User: Which surface of the alphaproteobacterial chemotaxis protein CheW does this nanobody cover?

Target: MQTTTATTLGQDYLTIALDEDIFALPVATVREVLDPPPMTRVPFAPAHVPGLVNVRGNVMPLLDLRTRFGMAAAEDRETTRLIVTHVDRPGDPFLVGLRADAVYEVIDIAQGALRPAPPGSTRWPAALMQGVIQRGDRYVIVLDLAEIVAADAARPQ

Starting nanobody: QVQLQESGGGLVQPGGSLRLSCAASGFTDDINRARWYRQAPGEEREFVAFIFIPGGLTNYADSVKGRFTISRDNGKNTLYLQMNSLKPEDTAVYFCVAFSGVNDYSWGQGTQVTVSS

The two are predicted to dock like this:
């Protein structure tokens, strides 16, 4: 999959599945990839932040990427993963567990390959993505992690 | 500055095995991914193996699948390439590349592997 020359290395992204589409996030934000641990539900929480998970003593919100993008919730499967990410926001960095349908591979994205999604070119909200990358006959949708977590007020107080 | 030191190369007969090591130092954050490349004389550097540590994800060039295994040492910044069933075509200088943070990376100086009878 990955082929890079010694003179030009791009940026690495972790590819994941949500429903039938392929998404990605920068590997630098990824702390762990785990089978989903038990979740403690939070009453009256938004559908996309249904509860909390404990990862080796670190309690963090679980953010369901399916429902964050307006997809129907799905039951856990053997491929379902929790991706522990740190979100580096000005003044308030924090950990969040992202629930994804599967984790695929790490890909190396050349400078300039990430492009803004043209209006109407995807069924997903452009505000939640940094852009898209065409890989062969498929698109990879790059998440905007800061925007994905910003509206849910998932930060512990 | 990040530094990598490859070792473990040498002369081996076809069908033999070698284990290459890549010792890393100077990283400000833990290494989260690494690659091995190889270069035969007069050839371009080609991809061999990849590991992404947080998920334990690995990938290999088709030419080495099933024969080579990339791994790392728990608790240390040392990466390995176990090479089994070696062929003359595997003769090359082997380099590691290790990454921490977003784009903080380094190349090693290489270790020679020669497979001949």
């Amino acid at each position: 999959m990955q082929t890079t020359t010694a003179t030009t290395l791009g940026q690495d992204y972790l590819t994941i599945a949500l429903d039938e589409d392929i998404f990605a996030l920068p590997v630098a934000t990824v702390r762990e990839v785990l089978d989903p641990p038990p979740m403690t539900r939070v009453p009256f929480a938004p559908a996309h932040v249904p509860g909390l998970v404990n990862v080796r003593g670190n309690v963090m919100p679980l953010l369901d990427l399916r429902t964050r993008f307006g997809m129907a919730a799905a039951e856990d499967r053997e491929t379902t993963r929790l991706i522990v990410t740190h979100v580096d926001r000005p003044g308030d960095p924090f950990l969040v567990g992202l629930r994804a349908d599967a984790v695929y591979e790490v890909i190396d994205i050349a400078q300039g390959a990430l492009r803004p999604a043209p209006p109407g070119s995807t069924r997903w909200p452009a505000a939640l993505m940094q852009g898209v990358i065409q890989r062969g006959d498929r698109y990879v949708i790059v998440l905007d992690l800061a925007e994905i977590v910003a509206a849910d007020a998932a930060r512990p107080q | 500055q990040v530094q990598l030191q490859e070792s473990g190369g040498g002369l081996v007969q076809p069908g033999g095995s070698l284990r290459l090591s890549c010792a890393a130092s100077g990283f400000t954050d833990d290494i989260n991914r690494a690659r091995w490349y190889r270069q035969a004389p007069g050839e371009e550097r080609e991809f061999v193996a990849f590991i992404f540590i947080p998920g334990g994800l690995t990938n290999y060039a088709d030419s080495v699948k099933g024969r080579f295994t990339i791994s790392r040492d728990n608790g240390k910044n040392t990466l390995y390439l176990q090479m089994n069933s070696l062929k003359p075509e595997d003769t090359a200088v082997y380099f590691c590349v290790a990454f921490s943070g977003v784009n903080d990376y380094s190349w090693g100086q290489g270790t020679q592997v020669t497979v001949s009878s």

Reply: It covers a hydrophobic patch formed by CheW's Leu14, Val27, Val30 and Val106, along with Asp12 on a strand and Leu9 on a loop. Numbering is sequential along each chain, with no antibody scheme. All structures and binding effects here are computed predictions, not measurements.

User: Does Leu57Phe with Phe99Asp improve the nanobody's fit?

Reply: Leu57 in CDR2 grazes CheW's Leu14 and Val103 through Glu105, while Phe99 in CDR3 rests on CheW's Leu9. No, predicted binding worsens greatly, with no reliable pose. Putting a charge beside leucine may be costly, though either change could be responsible.

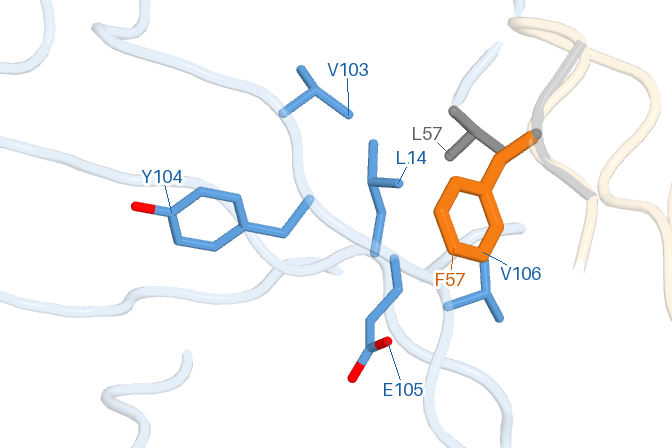
Leu57Phe overlaid on the parent pose near CheW's Leu14 and Tyr104, with the old side chain gray, the new orange and target residues blue. Each close-up shows one of several predicted models, with close polar atoms joined by dashes; the discussion ignores those that don't recur across predictions.

User: Is binding preserved, improved or reduced following Phe50Trp?

Reply: Phe50 in CDR2 lies against CheW's Val106. Predicted binding is reduced, and the pose becomes uncertain. The larger ring probably crowds this spot.

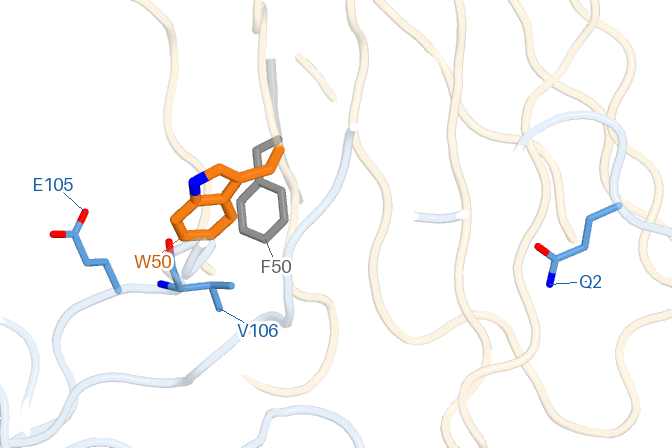
Phe50Trp beside CheW's Glu105 and Val106.

User: True or false: Gly55Ile would outperform the parent sequence.

Reply: Gly55 in CDR2 just brushes CheW's Val33. False, it is predicted to underperform badly, without settling into a clear position. This turn may need glycine's small size or backbone flexibility.

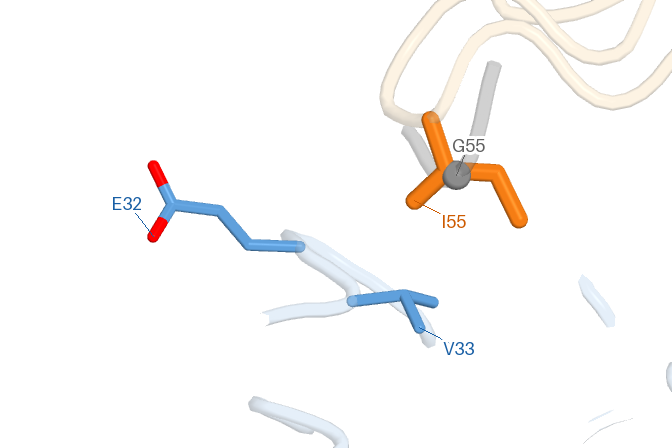
Gly55Ile overlaid on the parent pose near CheW's Glu32 and Val33.

User: Does Arg33Lys with Pro54Met improve complementarity?

Reply: Arg33 in CDR1 forms a salt bridge with CheW's Asp12 and touches its Val27; Pro54 in CDR2 meets CheW's Val30 through Glu32. No, modelled binding is far worse, with no dependable placement. Lysine may lack arginine's reach, or the loop may need proline's rigidity.

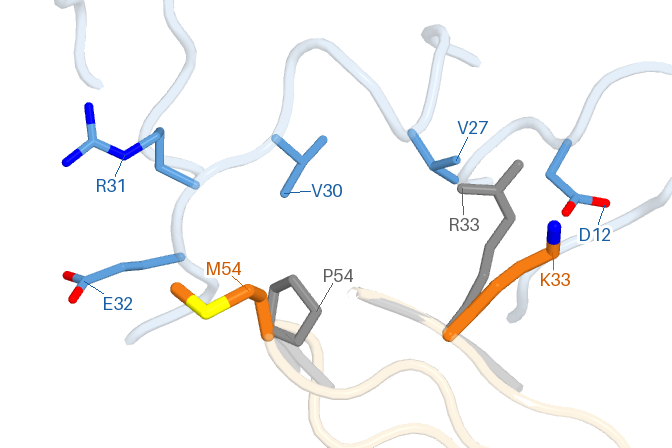
Arg33Lys and Pro54Met overlaid on the parent pose near CheW's Asp12 and Arg31.

User: Is binding preserved, improved or reduced after Gly101Tyr?

Reply: Gly101 in CDR3 makes only faint contact with Ala28, in a CheW helix. Predicted binding is improved, so this variant becomes the parent sequence. Tyr101 lies against CheW's Arg31, while the nanobody's Val102 loses its contact with Ala28. Aromatic rings pair well with arginine, which plausibly outweighs that loss.

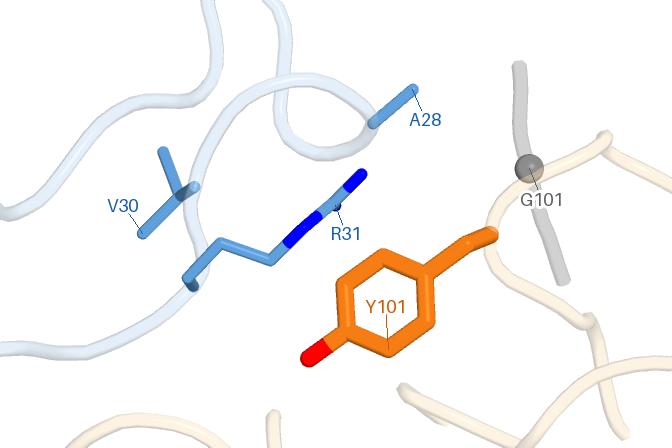
Gly101Tyr beside CheW's Ala28 and Arg31.

User: True or false: Phe50Leu with Asn59Tyr would beat the parent sequence.

Reply: Phe50 contacts CheW's Val106, and Asn59 in CDR2 has no consistent partner. True, it is predicted to bind better, and both changes carry forward. Leu50 keeps the Val106 contact, and Tyr59 grazes CheW's Glu105. Leucine may fit more comfortably, consistent with tryptophan's result, but its effect is not isolated.

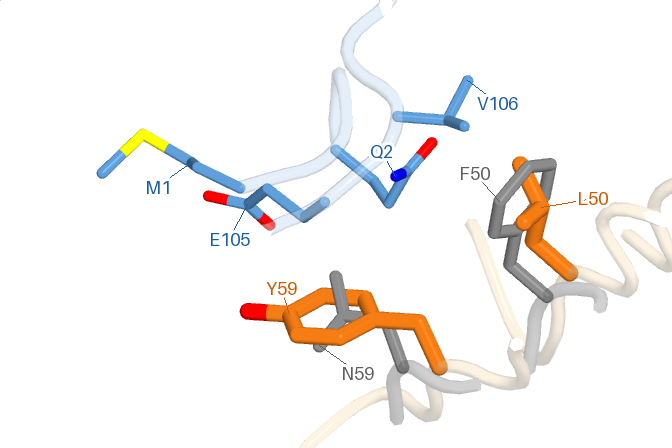
Phe50Leu and Asn59Tyr beside CheW's Glu105 and Val106.

User: Does Tyr105Asn improve the interface?

Reply: Tyr105 in CDR3 leans on CheW's Leu9. No, computed binding falls sharply, and no trustworthy pose emerges. Small, polar asparagine probably cannot cover that leucine as a ring does.

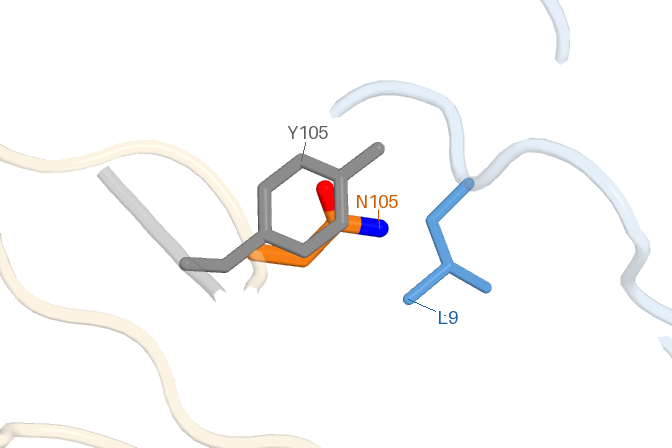
Tyr105Asn overlaid on the parent pose near CheW's Leu9.

User: Do Leu57Ile and Tyr59Leu together preserve, improve or reduce binding?

Reply: Leu57 skims CheW's Leu14 and Val103, and Tyr59 its Glu105. Predicted binding is greatly reduced. Ile57 lightly touches more of the target strand, and Leu59 meets CheW's Gln2. The nanobody's Arg45 gains contact with CheW's Ala6, and Tyr101 hydrogen-bonds to the target backbone at Arg31. These added contacts do not explain the drop.

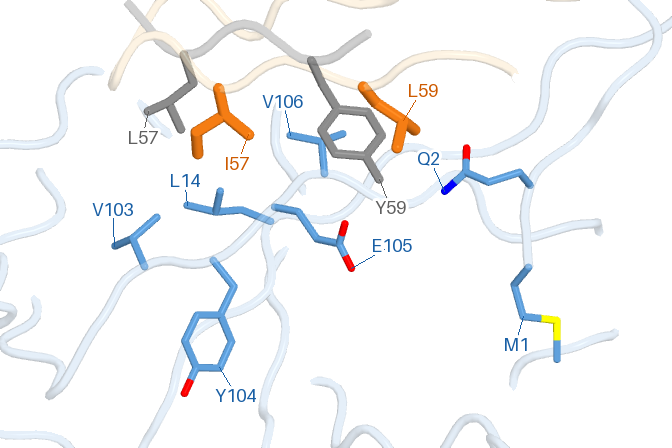
Leu57Ile and Tyr59Leu beside CheW's Gln2, Leu14 and Glu105.

User: True or false: Asn32Arg with Tyr59Trp would outperform the parent sequence.

Reply: Asn32 in CDR1 hydrogen-bonds to CheW's Val27 backbone, and Tyr59 brushes CheW's Glu105. False, it is expected to do far worse, with its placement unresolved. Losing that bond or adding bulk at either site could be the cause.

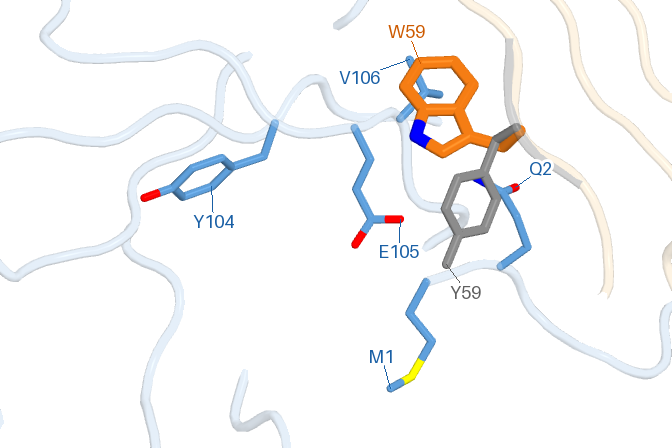
Tyr59Trp overlaid on the parent pose near CheW's Gln2 and Glu105.

User: Does Asn32Thr with Phe99Pro improve complementarity?

Reply: Asn32 bonds to CheW's Val27 backbone, while Phe99 covers CheW's Leu9. No, predicted binding is much weaker, with no convincing pose. Threonine may not reach the backbone, and proline removes an aromatic ring and could distort CDR3.

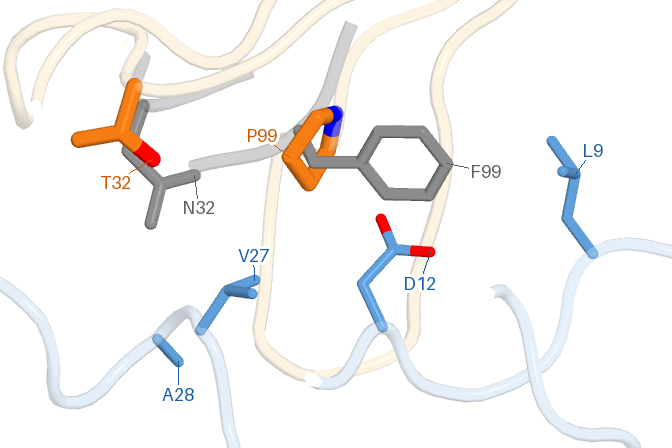
Asn32Thr and Phe99Pro beside CheW's Leu9 and Val27.

User: Is binding preserved, improved or reduced following Asn32Met with Tyr101Ser?

Reply: Asn32 makes that same backbone bond, and Tyr101 now sits against CheW's Ala28 and Arg31. Modelled binding is heavily reduced, leaving the pose in doubt. Methionine cannot donate a side-chain hydrogen bond and serine offers little packing surface, so both may contribute.

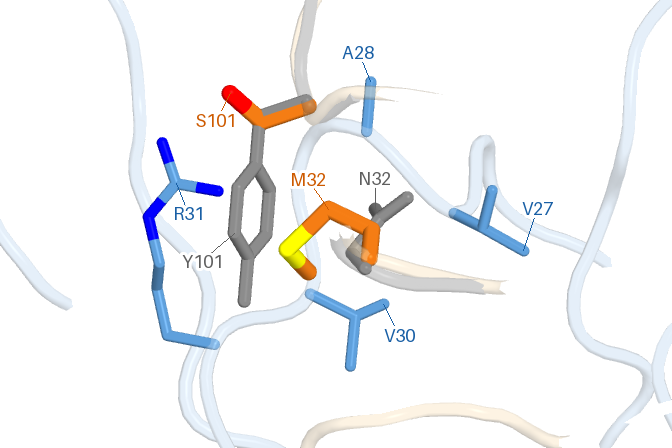
Asn32Met and Tyr101Ser overlaid on the parent pose near CheW's Val27 and Arg31.

User: True or false: Arg33Ile with Tyr101Trp would beat the parent sequence.

Reply: Arg33 engages CheW's Asp12 and Val27, and Tyr101 its Ala28 and Arg31. False, predicted binding is far poorer, with no well-defined arrangement. Isoleucine cannot form the salt bridge, a likely cost that leaves tryptophan's own effect unknown.

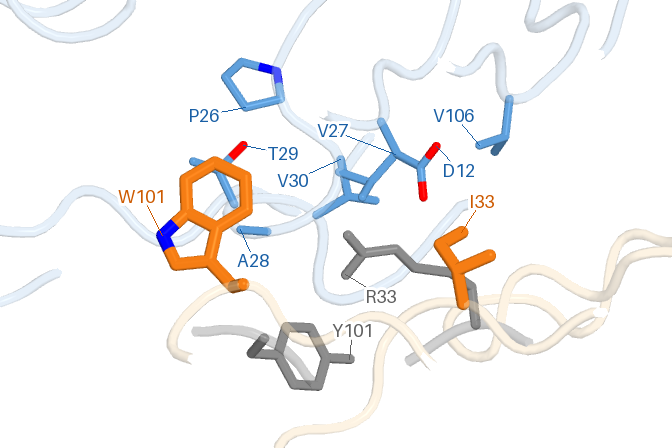
Arg33Ile and Tyr101Trp overlaid on the parent pose near CheW's Asp12 and Ala28.

User: Does Tyr59Asn with Val102Ala improve the fit?

Reply: Tyr59 only grazes CheW's Glu105, and Val102 in CDR3 no longer has a steady partner. Yes, predicted binding improves, and both changes enter the parent sequence. The restored Asn59 hydrogen-bonds to Glu105, Ala102 makes no lasting contact, and the nanobody's Asn32 loses its backbone bond. A compact amide may suit the glutamate better than a ring, though alanine could also help.

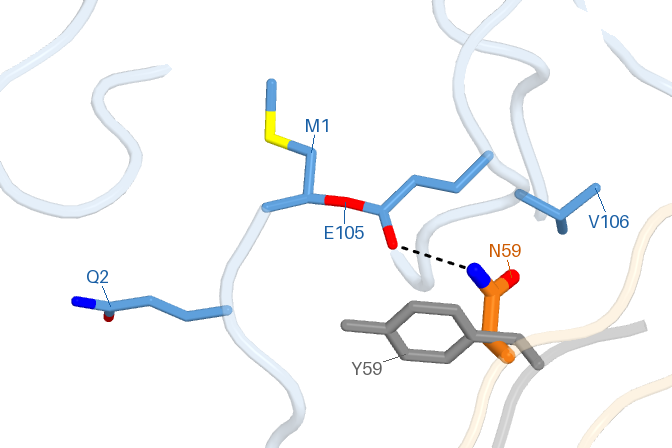
Tyr59Asn beside CheW's Glu105.

User: Do Phe52Ile and Val97Tyr together preserve, improve or reduce binding?

Reply: Phe52 in CDR2 nestles among CheW's Leu14, Val27, Val30 and Val106; Val97 in CDR3 just reaches CheW's Leu9. Computed binding is severely reduced, with no reliable placement. Isoleucine may underfill the hydrophobic patch, or tyrosine may crowd its neighbours.

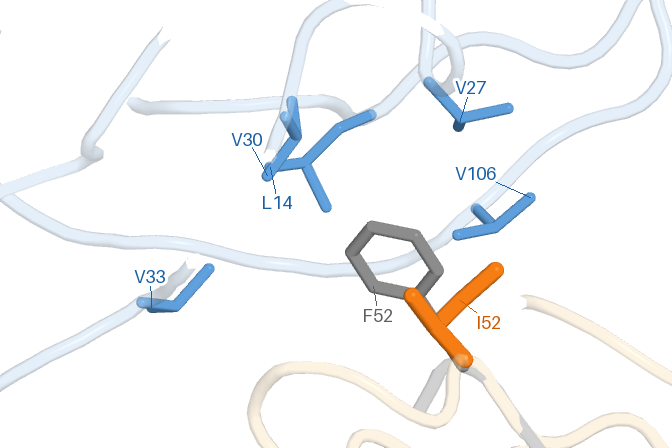
Phe52Ile overlaid on the parent pose near CheW's Leu14, Val27, Val30 and Val106.

User: True or false: Gly55Arg would outperform the parent sequence.

Reply: Gly55 lightly touches CheW's Val33. False, it is predicted to underperform by a wide margin. Arg55 contacts Val33 and bonds to its backbone, but also presses against CheW's Arg81. Elsewhere, the nanobody's Asn32 regains its bond, Arg35 bridges to CheW's Asp108, Phe99 meets CheW's Gly10, and Tyr101 leaves CheW's Ala28. Charge repulsion may contribute, but isoleucine's similar result suggests a need for glycine itself.

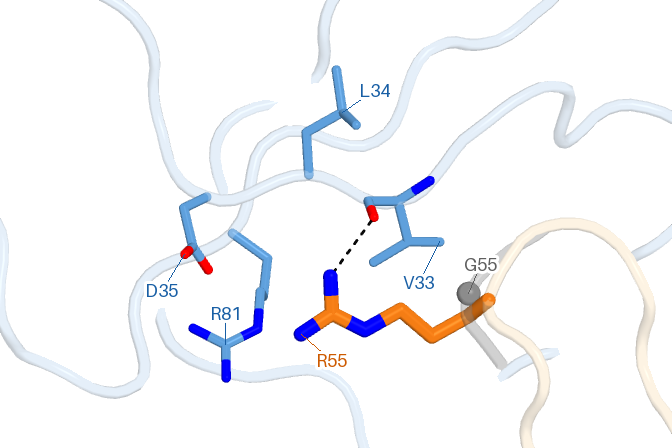
Gly55Arg beside CheW's Val33 and Arg81.

User: Does Leu50Phe with Tyr101Gly improve complementarity?

Reply: Leu50 touches CheW's Val106, and Tyr101 its Ala28 and Arg31. No, predicted binding worsens greatly, and the pose shifts. Phe50 still meets Val106, but Gly101 merely brushes Ala28. Losing the ring against Arg31 probably matters, since adding it alone helped.

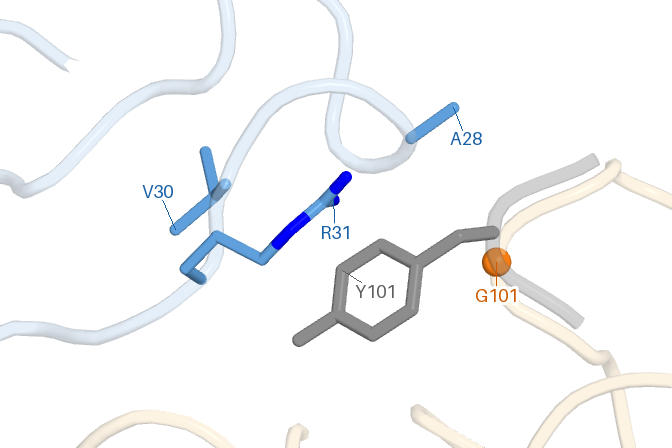
Tyr101Gly beside CheW's Ala28 and Arg31.

User: Which design comes out best overall?

Reply: The one carrying Phe50Leu, Gly101Tyr and Val102Ala, which has a confidently modelled interface and is predicted to bind far better than the start.

Final nanobody: QVQLQESGGGLVQPGGSLRLSCAASGFTDDINRARWYRQAPGEEREFVALIFIPGGLTNYADSVKGRFTISRDNGKNTLYLQMNSLKPEDTAVYFCVAFSYANDYSWGQGTQVTVSS

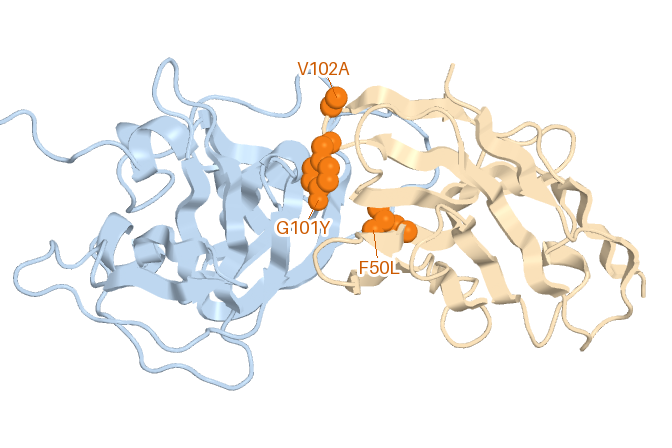
The final complex, with CheW pale blue, the nanobody pale orange and side chains that differ from the start as orange spheres.

User: What does CheW want from a binder?

Reply: The predictions favor an aromatic Phe52 in CheW's hydrophobic patch, a moderately sized Leu50 against its Val106, and the rings of Phe99, Tyr105 and Trp107 around its Leu9. They also favor Arg33 and Arg35 paired with CheW's Asp12, Tyr101 and Pro54 against its Arg31, and a small hydrogen-bond donor, Asn59, facing its Glu105. Many of these preferences rest on contacts or paired changes; single changes speak directly only to binder positions 50, 55, 101 and 105.

The predictions argue against extra bulk at binder position 50, large side chains in place of Gly55, small polar residues facing CheW's Leu9, and giving up a salt bridge to its Asp12.